The starting design is a 67-residue, three-helix minibinder that lies against its target, a cupin domain-containing protein, mainly along its third helix.

Target: MTKENQDKTGKNSNFQPVHSTYDEGINRVKKALEQVGIELGSRILTSRDADVVKACNLLTVDQLPKGFTKWQLPFFVGGGQFFFTTAEPGASVGEHSHPNDGVRFIIGGSIFYDGIELNAGDWMFLPKEKSYSFKVGPMGAMMCYCYECCCARRDLSVSHQEVINPEYVRVRKSL

Starting design: MKVTPRNRRHAREPGGDPVDYQRAYLKFHRALRRAGGVPVAIQYAYARFYRELQRLRAKEARRRARR

Predicted structure:
Amino acid sequence: MTKENQDKTGKNSNFQPVHSTYDEGINRVKKALEQVGIELGSRILTSRDADVVKACNLLTVDQLPKGFTKWQLPFFVGGGQFFFTTAEPGASVGEHSHPNDGVRFIIGGSIFYDGIELNAGDWMFLPKEKSYSFKVGPMGAMMCYCYECCCARRDLSVSHQEVINPEYVRVRKSL
Amino acid sequence: MKVTPRNRRHAREPGGDPVDYQRAYLKFHRALRRAGGVPVAIQYAYARFYRELQRLRAKEARRRARR
Repeated sequence: MTKENQDKTGKNSNFQPVHSTYDEGINRVKKALEQVGIELGSRILTSRDADVVKACNLLTVDQLPKGFTKWQLPFFVGGGQFFFTTAEPGASVGEHSHPNDGVRFIIGGSIFYDGIELNAGDWMFLPKEKSYSFKVGPMGAMMCYCYECCCARRDLSVSHQEVINPEYVRVRKSL
Repeated sequence: MKVTPRNRRHAREPGGDPVDYQRAYLKFHRALRRAGGVPVAIQYAYARFYRELQRLRAKEARRRARR
């Protein structure tokens, strides 16, 4: 009938966090790097490099809360995957959790977690499966989020080494 | 947010000029619309907005120190 009935149930069926496996995150970055011609590890990369900018434009994340934009950064550090997030003034994200530990750094603006304002330079460590929410401050926010692995759950019944891209395994050995 | 070019109440606080902040927000929102959903362009819009806000806060701090 109308969307109002879905809102009355307290659940928005169109709002669902996007989950990707570790391998999906790896493959997205690998494809973006190949498309723009970057060999990861061959040089120092910066956010100002034109090819890095193009790679980031290929790495957008879908199905975000209203007012949020997120994209993956085109590199890995010790298996960690990195995401840059912007959020418009007054946006918010409801209670949710992640299957892996993560850390969120505030780069600019602020967010409010549990009534506490976190500003540029602040950070929060998010243990796996710990539920949380936050509201974005009046100047919006820029944030960087790092997961041990991309929003993927760790599956103890399947070895990462068995399903991990061979290039990723080599990068870990060289680290 | 209801700060407009015609809002004249901004002058009561030496550290806060509502017209300056209104202009910063308008430029920010214009830059966001121009970005068209492109991530890096959105990032640049936020970065420029925050640099402008830093300039405004520094201006407020210097004004307060002169007292």

All structures and outcomes here are computed predictions, and real binding may differ.

Near the start of helix 3, the binder's P39, V40, I42 and Q43 cover a target patch that includes V53, N57, W71 and T86. Farther along, its Y46, F49, Y50 and L53 gather around target residues M139 to M142. From helix 2, Y25 and F28 reach the target's P138 and P89. Each mutant is built on the best design so far, called the template, and compared with it.

Would H10L, P14A and V40I disrupt binding? H10 and P14, in helix 1, have no steady hold on the target, while V40 rests on target V53.

Result: No, they are predicted to enhance binding, and this mutant becomes the template. L10 meets target P89 and P138, A14 meets P138, and I40 stays on V53. The binder's R6 and Y21 gain hydrogen bonds to the target backbone, while Y50 loses some. Nonpolar side chains plausibly suit the proline rings, though no single replacement can be credited.

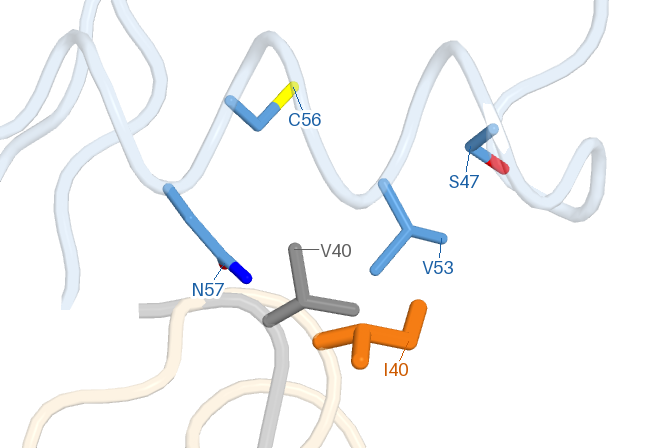
V40I beside target S47, V53, C56 and N57, with the old side chain gray, the new one orange and target residues blue. Each close-up shows one of several predicted models, with close polar atoms joined by dashes; the text counts only contacts that most of the models share.

Were the binder to carry E13Y, P39G and L53M, how would it fare? E13 touches target P138, P39 nestles among target C56, N57, T60 and W71, and L53 lies on target M139.

Result: Likely worse than the template. Y13 and M53 keep the old partners, but G39 only grazes target N57 and W71. Losing proline's ring and rigidity may be the cost.

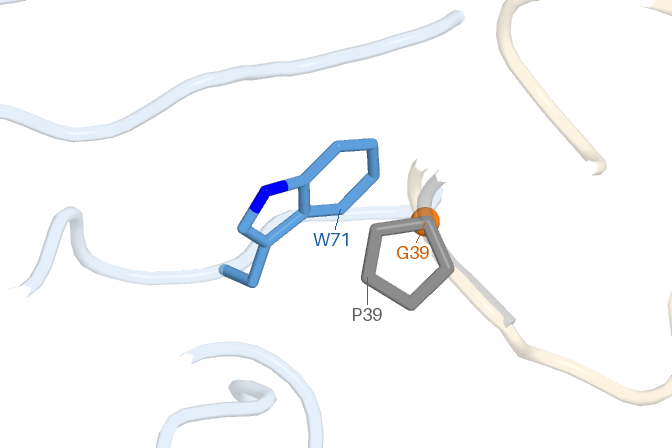
P39G near target W71, with the old binder laid onto the new pose.

What's the binding verdict on P39V, I42E and Y50R? Along helix 3, P39 sits by target W71, I42 against target T69 and T86, and Y50 against target G109 and M139.

Result: Unfavorable, with much weaker binding predicted. The mutant cannot be placed reliably on the target, so its contacts offer no explanation. Bringing charges into closely packed sites is one possible cause.

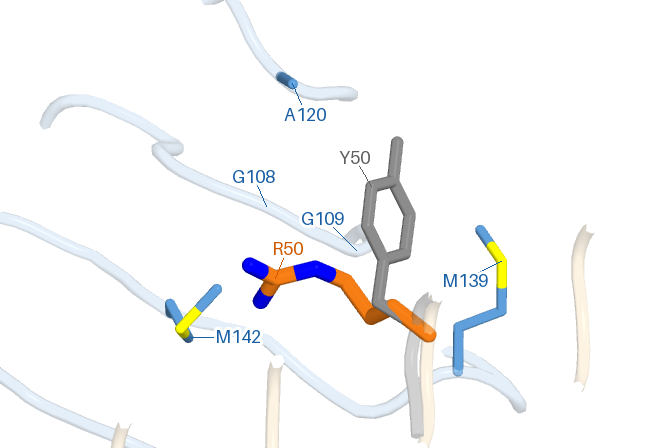
Y50R laid onto the template's pose, near target G108, G109, A120, M139 and M142.

Could you tell me whether V38S improves affinity? V38, in the loop before helix 3, only brushes target N57.

Result: No, predicted affinity drops, even though S38 hydrogen-bonds to that asparagine. The new bond may not repay the cost of taking water away from polar groups.

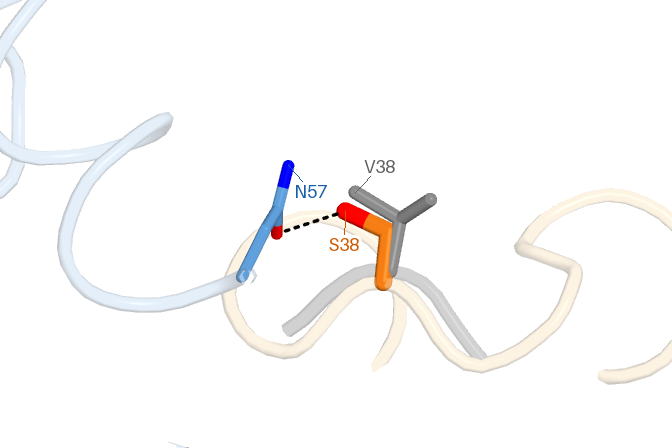
V38S beside target N57.

Would Y50S disrupt binding? The tyrosine lies against the target's loop residues G109 and M139.

Result: No, modelled binding looks undisturbed, and the template stays. S50 scarcely reaches either residue, which suggests that the aromatic ring contributes little in this template.

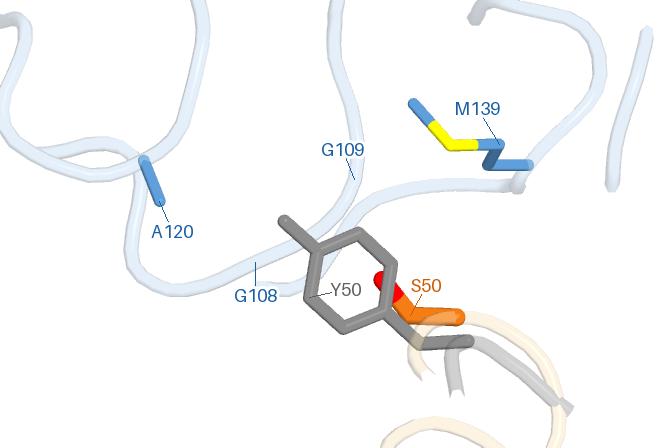
Y50S near target G108, G109, A120 and M139.

How would the binder fare with E13N, Y25H and P39N? E13 and Y25 rest on target P138 and P89 respectively, and P39 occupies the site by target W71.

Result: Likely worse than the template. N13 and H25 lose steady contact, and the binder shifts. N39 hydrogen-bonds with target C56, N57 and T60, but the binder's R6 and L10 let go of target P89. The looser grip on the target's prolines may outweigh the new bonds.

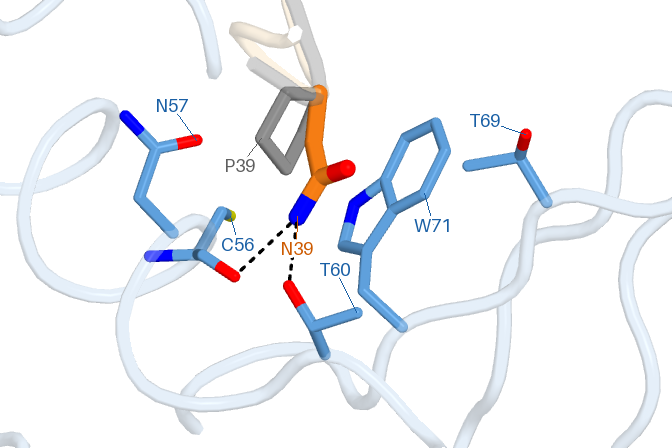
P39N among target C56, N57, T60, T69 and W71.

What's the verdict on Y46F? This helix 3 tyrosine contacts target T86, A87, E88 and M142, and hydrogen-bonds to the backbone of A87 and E88.

Result: Indifferent, with no real change predicted, so the template keeps Y46. F46 gives up the hydrogen bonds but still lies against target T86, A87 and M142. The ring seems to matter more than the hydroxyl.

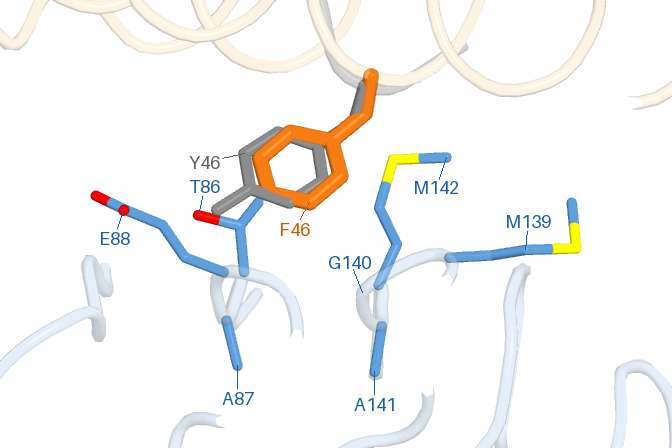
Y46F between target T86 to E88 and M139 to M142.

Do E13I, A14M and L53F improve affinity? E13 and A14 both touch target P138, while L53 touches target M139.

Result: No, affinity is expected to drop. F53 stays on target M139, but I13 and M14 make no lasting contact, and the binder's Y21 loses its hydrogen bond to target P138. A poorer fit of helix 1 against that loop is a plausible cause.

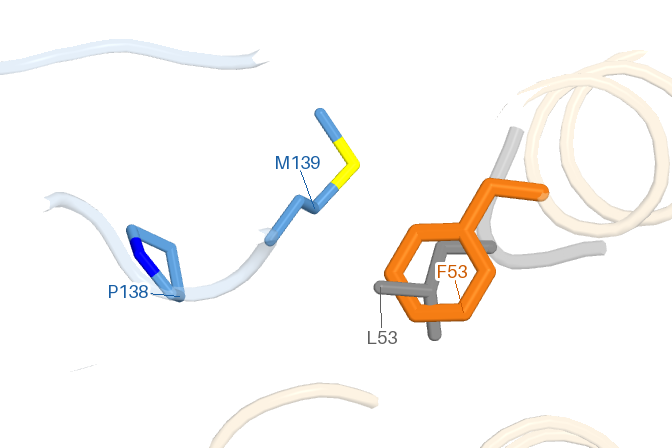
L53F beside target P138 and M139.

Would L10T, P39Y and Q43L disrupt binding? L10 spans target P89 and P138, P39 and Q43 share target W71, and Q43 also meets target F84.

Result: Yes, binding is predicted to be severely disrupted, and no dependable bound arrangement emerges. Tyrosine may be too large for the proline's site, but there are no reliable contacts to test that idea, and either other replacement could contribute.

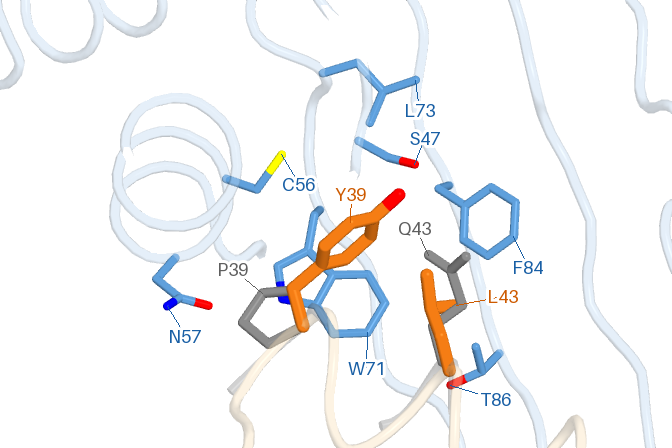
P39Y and Q43L with surrounding target residues, including C56, N57, W71 and F84.

Were the binder to carry I42K, how would it compare? I42 leans on T69 and T86 in the target's strands.

Result: Likely worse than the template. K42 hydrogen-bonds to target T69 but leaves T86, and the binder's Y46 loses its bond to target A87. The site appears to prefer a compact nonpolar group to a charge, which also fits the mutant containing I42E.

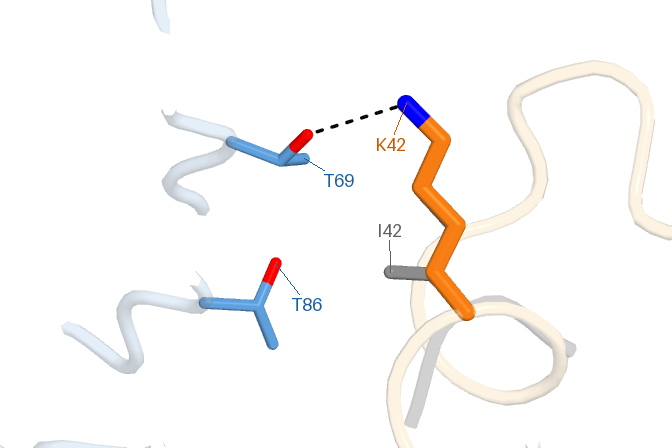
I42K beside target T69 and T86.

What's the binding verdict on Y21W? From helix 2, Y21 touches target P138 and hydrogen-bonds to its backbone.

Result: Indifferent, with computed binding about the same and the template unchanged. W21 trades those contacts for packing against target M139, and the gain may roughly balance the loss.

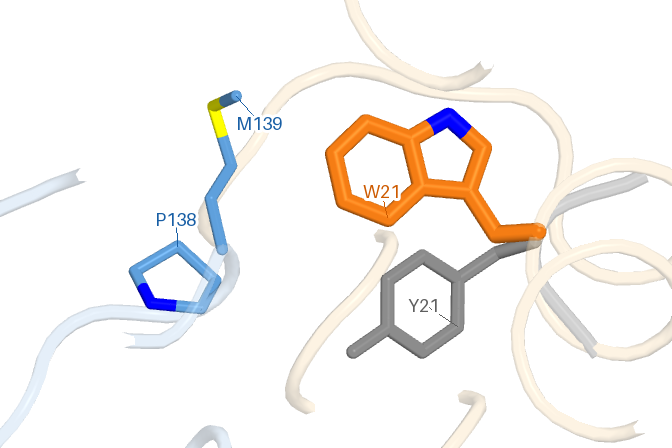
Y21W near target P138 and M139, with the old binder laid onto the new pose.

Could you say whether V38D, P39V and Y46W improve affinity? V38 skims target N57, P39 fits among target C56, N57, T60 and W71, and Y46 bonds to the backbone of target A87 and E88.

Result: No, predicted affinity falls. D38 hydrogen-bonds to target N57 and W46 to target T86, but V39 misses target T60, and the binder's Y25, F28 and L32 lose contacts with target P89 or E88. The larger ring may nudge helix 2 away, and a polar residue at binder position 38 has already fared poorly alone.

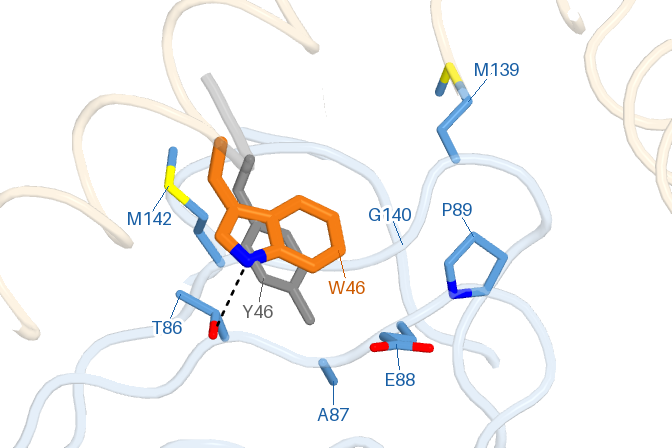
Y46W among target T86 to P89, M139, G140 and M142.

Would Q54L disrupt binding? Q54, in helix 3, has no consistent partner on the target.

Result: No, it greatly enhances predicted binding, and this mutant becomes the template. L54 settles against target M139, as does the binder's R57, while its A47 reaches target M142. Some contacts around target A87 to P89 lapse, but enclosing the hydrophobic methionine probably more than compensates.

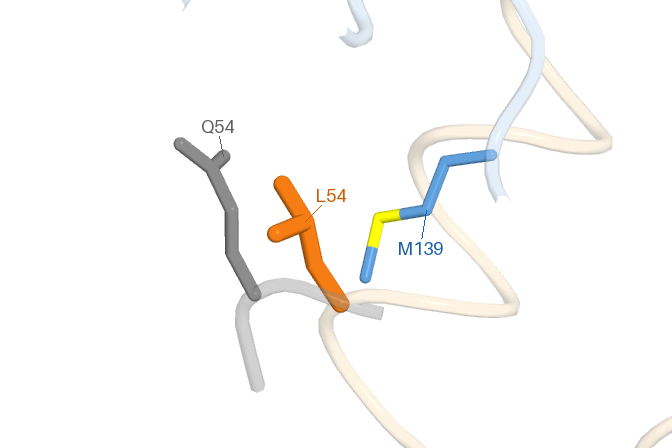
Q54L beside target M139.

How would the binder fare with A14L? The small helix 1 alanine sits against target P138.

Result: Likely far worse than the template. L14 contacts target M139 instead, and the binder's R6 and Y21 lose their hydrogen bonds to the backbone of target P89 and P138. Extra bulk seems to prevent a close approach, consistent with the mutant containing A14M.

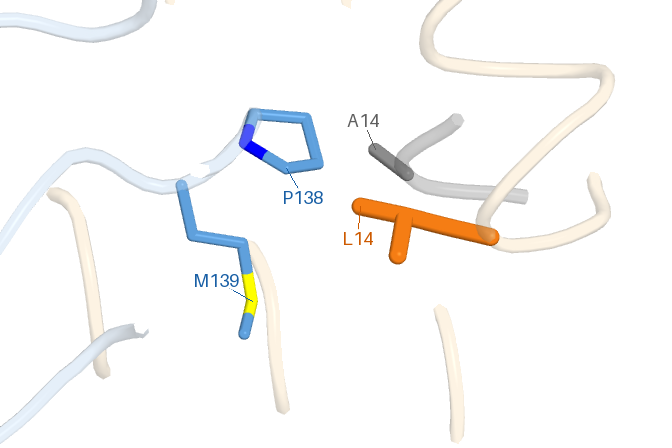
A14L beside target P138 and M139.

What's the verdict on F28Y? In the template, this helix 2 phenylalanine makes only glancing contact with target P89.

Result: Favorable, with stronger binding predicted, so the replacement joins the template. Y28 itself only skirts target T86 and E88. The binder's Y25 gains a hydrogen bond to target E88, A14 reaches target M139, and Y46 leaves target T86 to E88 for G108. The benefit may come from this resettling, since Y28's own contacts do not explain it.

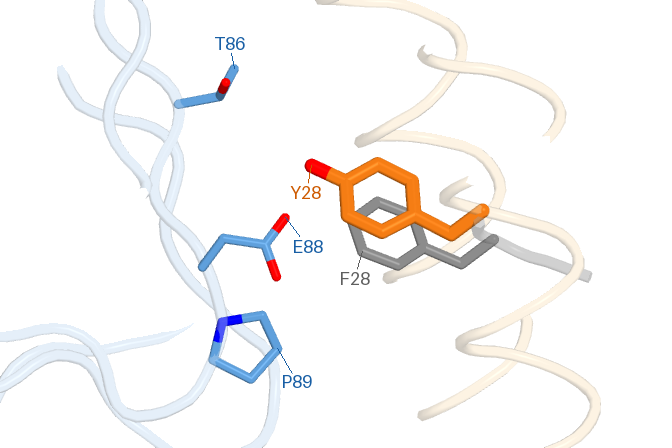
F28Y near target T86, E88 and P89.

Which design ranks highest overall? It carries H10L, P14A, F28Y, V40I and Q54L, and is predicted to bind far better than the start.

Final design: MKVTPRNRRLAREAGGDPVDYQRAYLKYHRALRRAGGVPIAIQYAYARFYRELLRLRAKEARRRARR

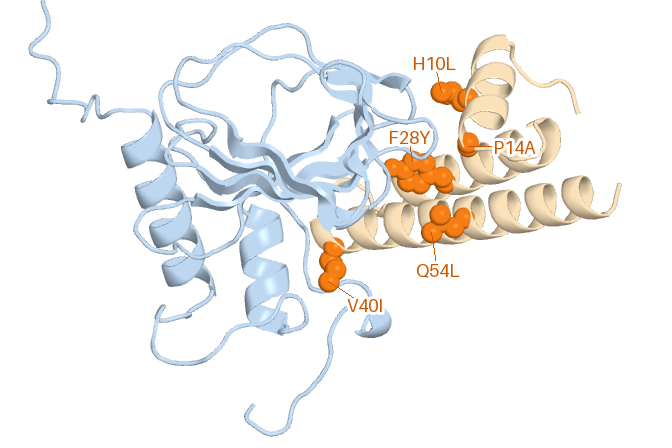
The final complex, with the target pale blue, the binder pale orange and side chains that differ from the start as orange spheres.

What does this target want from a binder? The predictions favor nonpolar cover for the target's P89, P138 and M139. Leucine at binder position 54 has the clearest support, joining L53 and R57 around the methionine. On helix 1, they favor L10 with a small alanine at 14, which leaves R6 and Y21 able to reach the target backbone. On helix 2, tyrosine is preferred to phenylalanine at 28, with Y25 and H29 hydrogen-bonding to target E88.

Along the binder's helix 3, the predictions favor nonpolar I42 and accept tyrosine or phenylalanine at 46. P39 and Q43, against target W71, look worth keeping, although they are only ever replaced alongside other residues. In the final model, the binder's I40, A41 and Y44 also meet target Y168, and its R48 forms a salt bridge with target E167. Serine at binder position 50 and tryptophan at 21 appear tolerated in the template where they are tried.

The predictions argue against bulk at binder position 14, charge at 42 and a polar side chain at 38. Here, a new hydrogen bond alone is a poor reason to give up a snug nonpolar fit.